# Designing a minibinder for YwnH

The target was the putative phosphinothricin acetyltransferase YwnH from Pseudomonadota.

Target sequence: MVSSLKLASKNVTSPLNQHSIRLAQPSDLPDIVNIYNQSIAGKASTADLESVTIADRQDWFDEHLTRPNRPIYVVTNTQGSIMAWGSFSDVKNRIAYHISSEISIYVAAQFQGLGLGSLLLQWMLSQAPQLGIQNILALIFGHNKPSLALFQKFGFELWGRFPKVCDMQGFTADLVILGKAL

Starting binder sequence: MLTPEEILELLAKAVEEKDAEAIEEILEYMKENDVDFIEDVTDKGVTYFIFLGDGRFASVSYELEKEQ

Co-folded model of the target and the binder:
Amino acid sequence: MVSSLKLASKNVTSPLNQHSIRLAQPSDLPDIVNIYNQSIAGKASTADLESVTIADRQDWFDEHLTRPNRPIYVVTNTQGSIMAWGSFSDVKNRIAYHISSEISIYVAAQFQGLGLGSLLLQWMLSQAPQLGIQNILALIFGHNKPSLALFQKFGFELWGRFPKVCDMQGFTADLVILGKAL
Amino acid sequence: MLTPEEILELLAKAVEEKDAEAIEEILEYMKENDVDFIEDVTDKGVTYFIFLGDGRFASVSYELEKEQ
């Protein structure tokens, strides 16, 4: 049944927007770091509690660029500005885990609320099988309700919970592991 | 068969006109014809992303206000 109540009440501002998703390039690292640092102050999305530098992330970034099965993707607007990024990373640095990957998604603060997390997650799910990925894990703090909701909307399920394992310098956070088998 | 660009234009027009029936018809058309799209729904709004090929997407969005 169509819910006309939702449409009858809306204010429509509806410009057509275009987006591209591509692999990260060397010149993207400063924007990737900047977007990551935006998430630190909220204490909801990362265990890093202090801003990181480009130099801190250079080796991490170079490794992703040399590994086609653990890419970094960026979402850009028509002007080339990076709006969001996401990565596949090793679950454990052991060969038996190669079929499984951690996923991370970050949306720049000024572009939040536009559905870019959903867009990027769906894209990455569509790419994962050709990268040899059979299982995806999202490691999410238990109080990060928006991130938990995003992944659960795409069929991720509760695979584990580690209570009170992270000291956020003022409270302890649970780690939730949401997982999806492909 | 409608192109993704034609679908976007129809959807944008339906959203601008607040035509809920047209939106549902377009969504059903996309599902029936295996058009790749993503729906993002929140308390405050809906966004549709339609795949244009080669990693490109276009979106149409509208805000929802609770009516009582």
């Amino acid at each position: 049944m169509v819910s006309s109540l939702k449409l009858a009440s809306k204010n429509v501002t509806s410009p057509l927007n275009q987006h591209s998703i591509r692999l990260a390039q060397p010149s993207d690292l400063p924007d990737i770091v900047n977007i990551y640092n935006q998430s630190i102050a909220g204490k909801a999305s990362t265990a890093d509690l202090e801003s990181v530098t480009i130099a801190d992330r250079q080796d991490w970034f170079d490794e992703h660029l040399t590994r086609p099965n653990r890419p970094i993707y960026v979402v850009t607007n028509t002007q080339g500005s990076i709006m969001a990024w996401g990565s596949f990373s090793d679950v454990k640095n052991r060969i038996a885990y190669h079929i499984s990957s951690e996923i991370s998604i970050y949306v720049a603060a000024q572009f939040q609320g536009l559905g870019l997390g959903s867009l990027l997650l769906q894209w990455m799910l569509s790419q994962a099988p050709q990268l040899g990925i059979q299982n995806i894990l999202a490691l999410i703090f238990g109080h990060n309700k928006p991130s938990l909701a995003l992944f659960q909307k795409f069929g991720f399920e509760l695979w584990g919970r580690f209570p009170k394992v992270c000291d956020m310098q003022g409270f302890t956070a649970d780690l939730v592991i949401l997982g999806k088998a492909l | 068969m409608l192109t993704p660009e034609e679908i976007l234009e129809l959807l944008a027009k339906a959203v601008e006109e607040k035509d809920a029936e047209a939106i549902e018809e377009i969504l059903e058309y996309m599902k029936e014809n295996d058009v790749d799209f993503i729906e993002d729904v929140t308390d405050k709004g809906v966004t549709y992303f339609i795949f244009l090929g080669d990693g490109r997407f276009a979106s149409v969005s509208y805000e929802l206000e609770k009516e009582q």

Every structure and outcome here came from computation rather than from an assay.

1. The first mutant combined G55L, Y62Q and E65Q. The binder's loop residue G55 had made a backbone hydrogen bond with target I21, Y62 had rested against target L7, and E65 had no lasting contact. Relative to the starting design, predicted binding deteriorated sharply. No reliable pose emerged, and the loss could not be assigned to any one change.

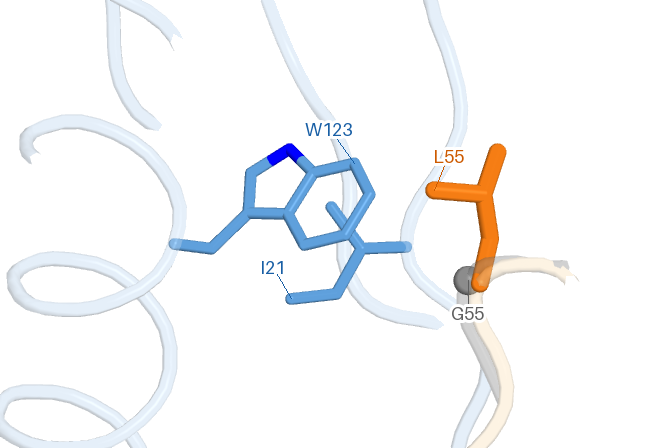
G55L overlaid on the earlier pose near target I21 and W123, with the old side chain gray, the new one orange and target residues blue. Each close-up shows one of several predicted models, with close polar atoms joined by dashes; the description keeps to bonds found in a majority of the models.

2. T47H replaced a threonine on the binder's second strand that only grazed target L114. The takeaway was that predicted binding improved, and the change was kept. H47 lay against L114 and hydrogen-bonded to the backbone of target G113. The binder shifted, and its T42 and K44 gained hydrogen bonds to the backbone of target G113 and Q112, respectively. The longer, polar ring probably helped anchor this target loop.

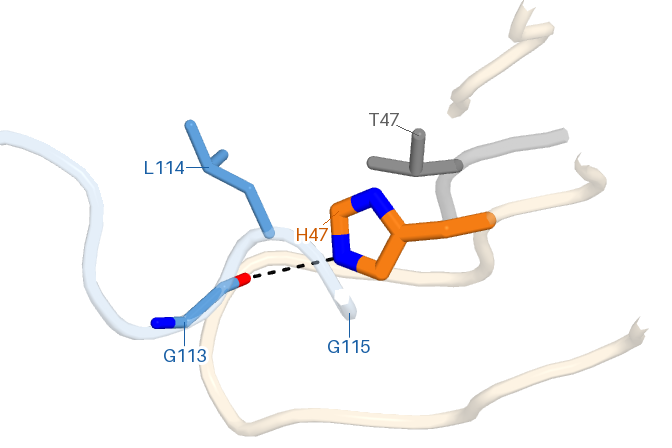
T47H beside target G113, L114 and G115.

3. F49D altered a second-strand residue that had nestled among target H19, G115, L116 and L119. The model indicated a weaker interface. Of those partners, D49 retained only L119, and the shifted binder picked up contacts with target N11 and V12. A small, charged side chain was probably a poor substitute for an aromatic ring on this largely nonpolar patch.

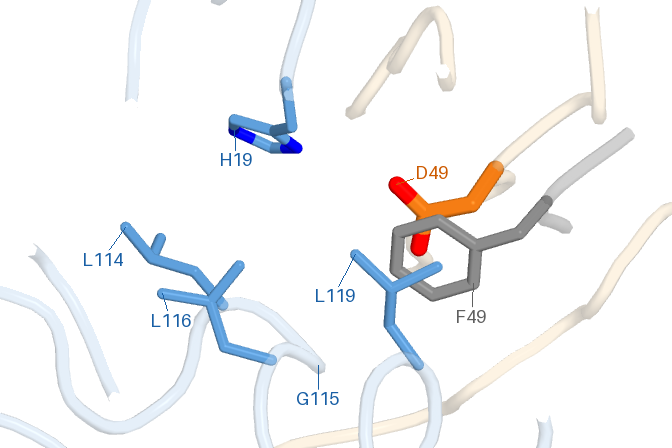
F49D among target H19, L114, G115, L116 and L119.

4. S61G removed a third-strand side chain that had no persistent target contact in the best design so far. Predicted binding deteriorated severely, and no dependable pose was found. Lost contacts could not explain this, but the flexibility of glycine may have unsettled the strand.

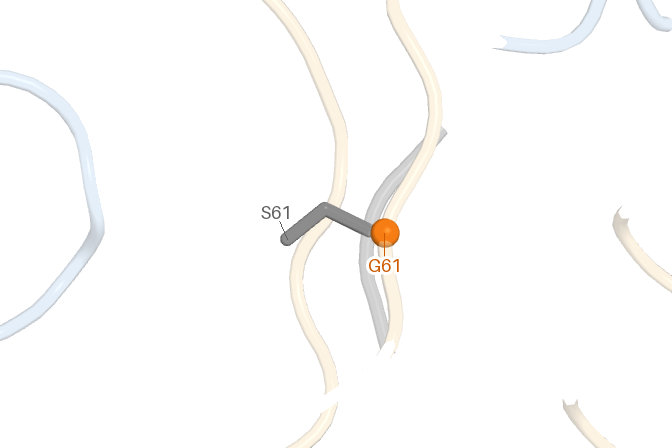
S61G overlaid on the earlier pose, with no target residue close enough to draw.

5. H47E replaced the histidine that touched target L114 and bonded to the backbone of G113. The result was a steep fall in predicted binding, with no credible pose. Glutamate lacks the ring and cannot normally donate a hydrogen bond to a backbone carbonyl, either of which may have mattered.

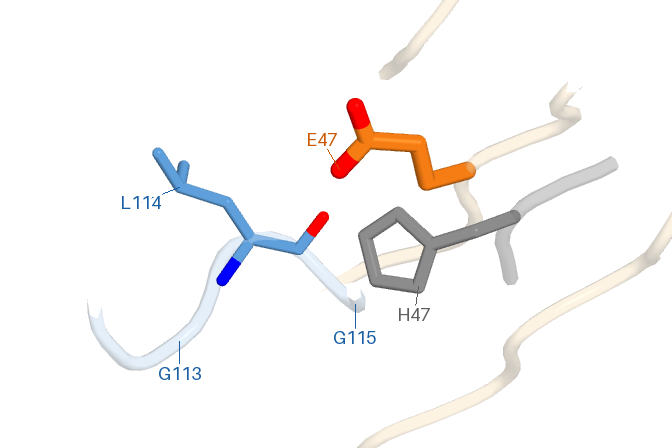
H47E beside target G113, L114 and G115.

6. E17W changed a residue in the binder's first helix that had no regular target partner. The model left binding about the same, and the change was not kept. Despite some rearranged contacts elsewhere, W17 found no partner either, which probably explained why its bulk made little difference.

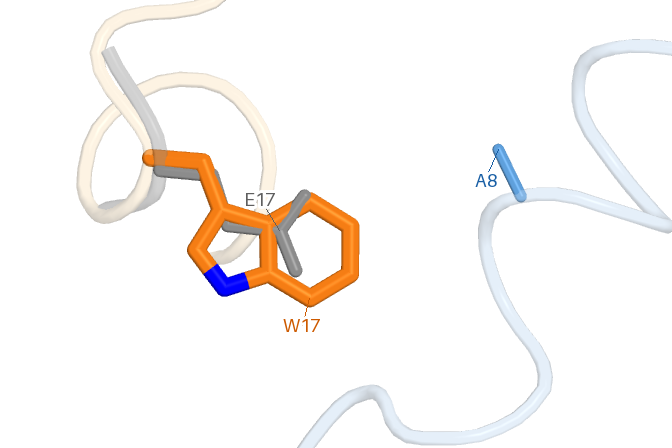
E17W near target A8, with the old binder overlaid on the new pose.

7. F51Y, F57Y and S59A were made together. Binder F51 had brushed target W123, while F57 had packed against I21, L119 and W123 and paired with the backbone of H19. Binder S59 had hydrogen-bonded to target N17 and H19. Predicted binding improved on the best design so far, and all three were carried forward.

In the shifted pose, Y51 leaned on W123, while Y57 kept its other contacts but left W123. A59 retained the backbone pairing with N17 and packed against H19. Binder D36 also gained a hydrogen bond to target Q122, and L52 met target Q18. Better packing around preserved strand pairing may have helped, though no single change could be credited.

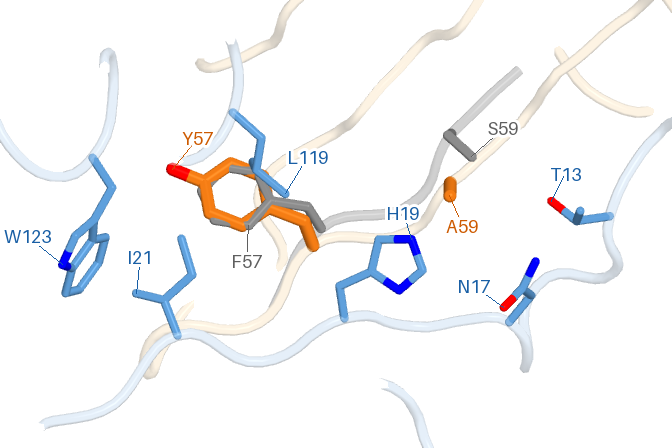
F57Y and S59A near target N17, H19, I21, L119 and W123.

8. G55F put a ring on the loop glycine whose backbone bonded to target I21. The upshot was poorer predicted binding. F55 kept that bond and reached target W123, but binder Y51 lost its contact with W123, and D36 its bond to Q122. The added bulk may have displaced useful neighbours or strained a turn suited to glycine.

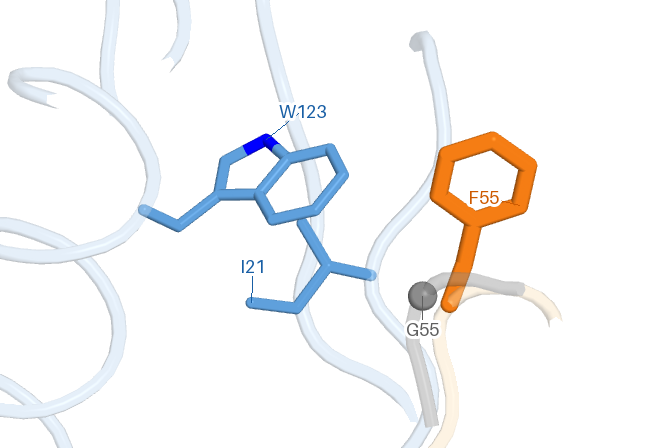
G55F beside target I21 and W123.

9. D40L replaced a first-strand aspartate that lay against target G115 and S118, hydrogen-bonded to S118 and formed a salt bridge with K153. The model pointed to a much weaker interface and gave no trustworthy pose. Leucine is similar in size but can make neither polar interaction, which probably accounted for the loss.

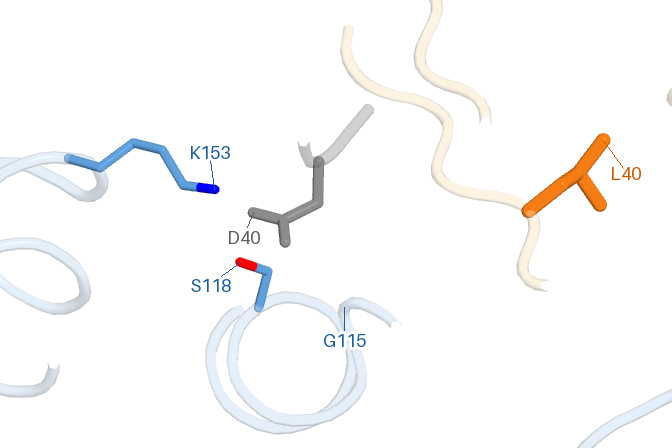
D40L overlaid on the earlier pose near target G115, S118 and K153.

10. I38V shortened a first-strand side chain resting on target S118, L119 and Q122. Compared with the best design so far, predicted binding improved, and valine was adopted. The pose moved, but V38 touched the same residues, so the contacts offered no clear explanation. The smaller side chain may have let the strand settle more comfortably against the target helix.

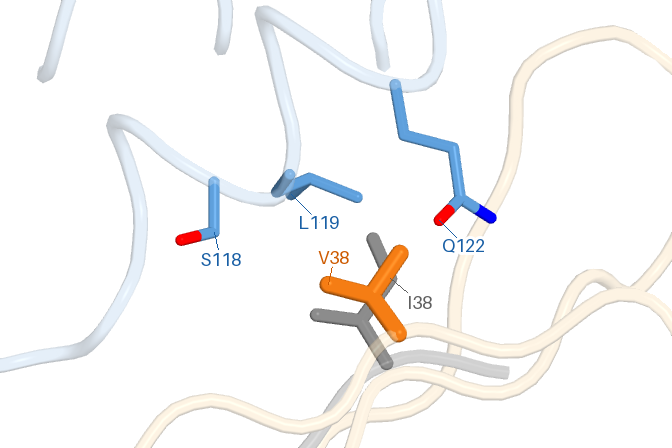
I38V against target S118, L119 and Q122.

11. S61G was tested on the updated design, where the serine still had no stable target contact. Predicted binding turned out far worse. G61 gained no partner, and the binder moved, losing the bonds from its T42 and K44 to target G113 and Q112. These losses elsewhere suggested that position 61 supported the binder's shape.

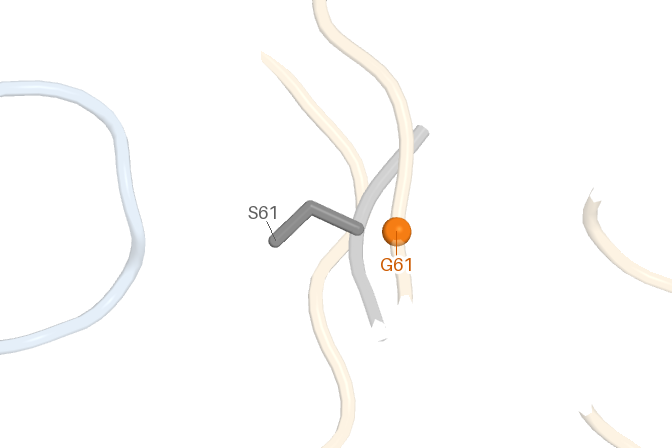
S61G with the old binder overlaid on the new pose and no target residue close enough to draw.

12. F49D was also revisited, with the ring still seated on target H19, G115, L116 and L119. According to the model, the interface weakened. D49 hydrogen-bonded to H19 and touched L119, but lost G115 and L116. The shifted binder gained contacts with target K10, P15 and L16 while giving up others with Q18, Q122 and W123. The new interactions apparently could not make up for the aromatic packing.

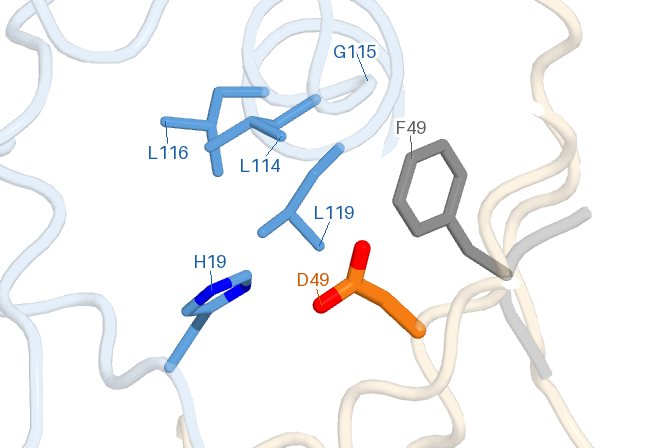
F49D near target H19, L114, G115, L116 and L119.

13. D34N neutralized a binder loop residue with no sustained target contact. Predicted binding stayed essentially unchanged, and the change was set aside. N34 also remained clear of the target, although binder L8 now touched target P15. The charge here seemed unimportant.

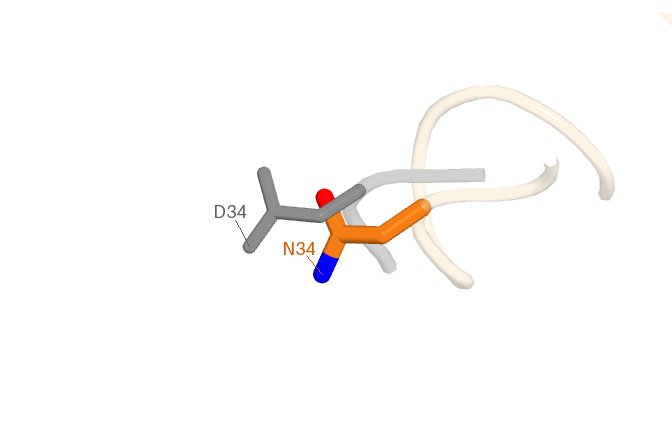
D34N, with no target residue close enough to draw.

14. A12G removed a methyl group from the binder's first helix, where it had skimmed target V12. On balance, predicted binding held steady, and alanine was retained. G12 was just as marginal, and binder K18 gained a contact with target L5. There was probably little packing to lose.

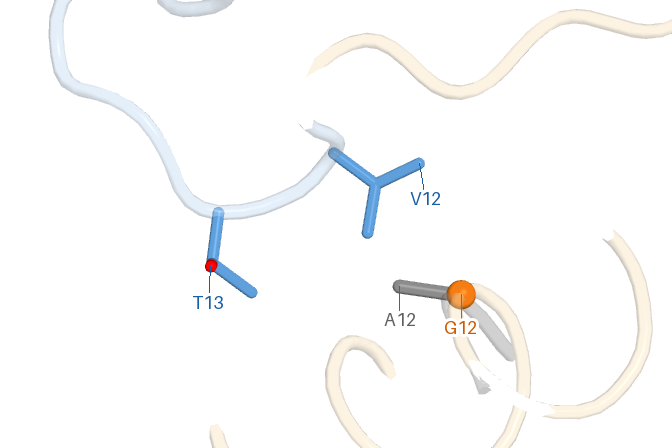
A12G near target V12 and T13.

15. D40L was tried in the design containing V38, with the aspartate still touching target G115 and bonded to S118 and K153. The model showed a greatly weakened interface, again without a convincing pose. This reinforced the inference that the site needed the carboxylate's polar interactions.

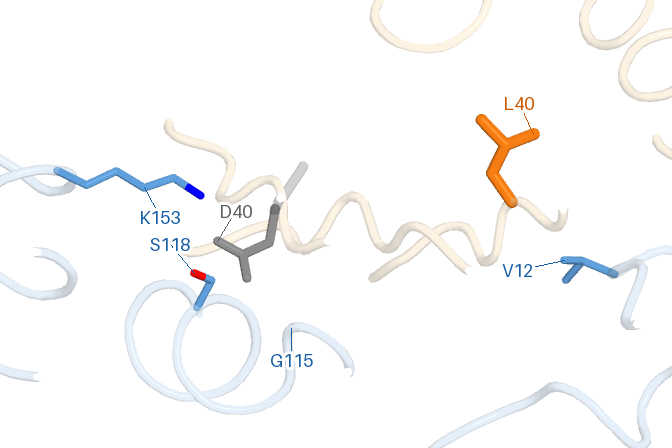
D40L overlaid on the earlier pose near target V12, G115, S118 and K153.

The best design overall was mutant 10, carrying I38V, T47H, F51Y, F57Y and S59A. Its interface was confidently modelled, and its predicted binding was far better than that of the starting design.

Final binder sequence: MLTPEEILELLAKAVEEKDAEAIEEILEYMKENDVDFVEDVTDKGVHYFIYLGDGRYAAVSYELEKEQ

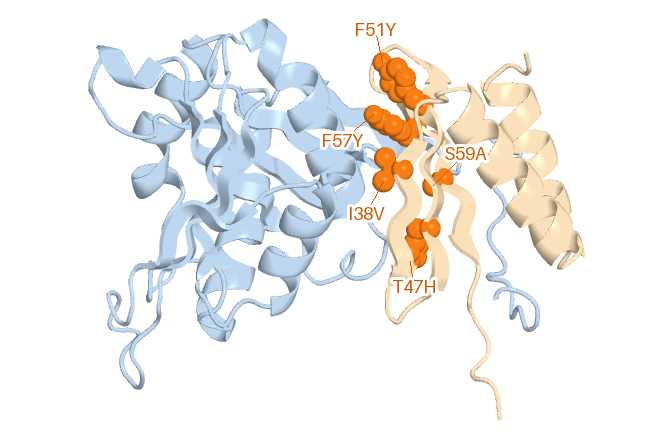
The final complex, with the target pale blue, the binder pale orange and side chains that differ from the start as orange spheres.

For this target, the predictions favored a binder sheet that paired with the backbone of target N17, H19 and I21 through binder positions 59, 57 and 55, and covered the neighbouring helix. On the binder, they favored aromatic F49 over target L116 and L119, compact V38 against that helix, and acidic D40 facing target S118 and K153. They also favored H47 at the target's Q112–L114 loop, accompanied by hydrogen bonds from binder T42 and K44. Binder Y51 and Y57 near target W123, with small A59 against target H19, were supported only as a set.

The predictions argued against acidic residues at binder positions 47 and 49, leucine at 40, bulk at 55 and glycine at 61. The changes tried at peripheral positions 12, 17 and 34 made little predicted difference.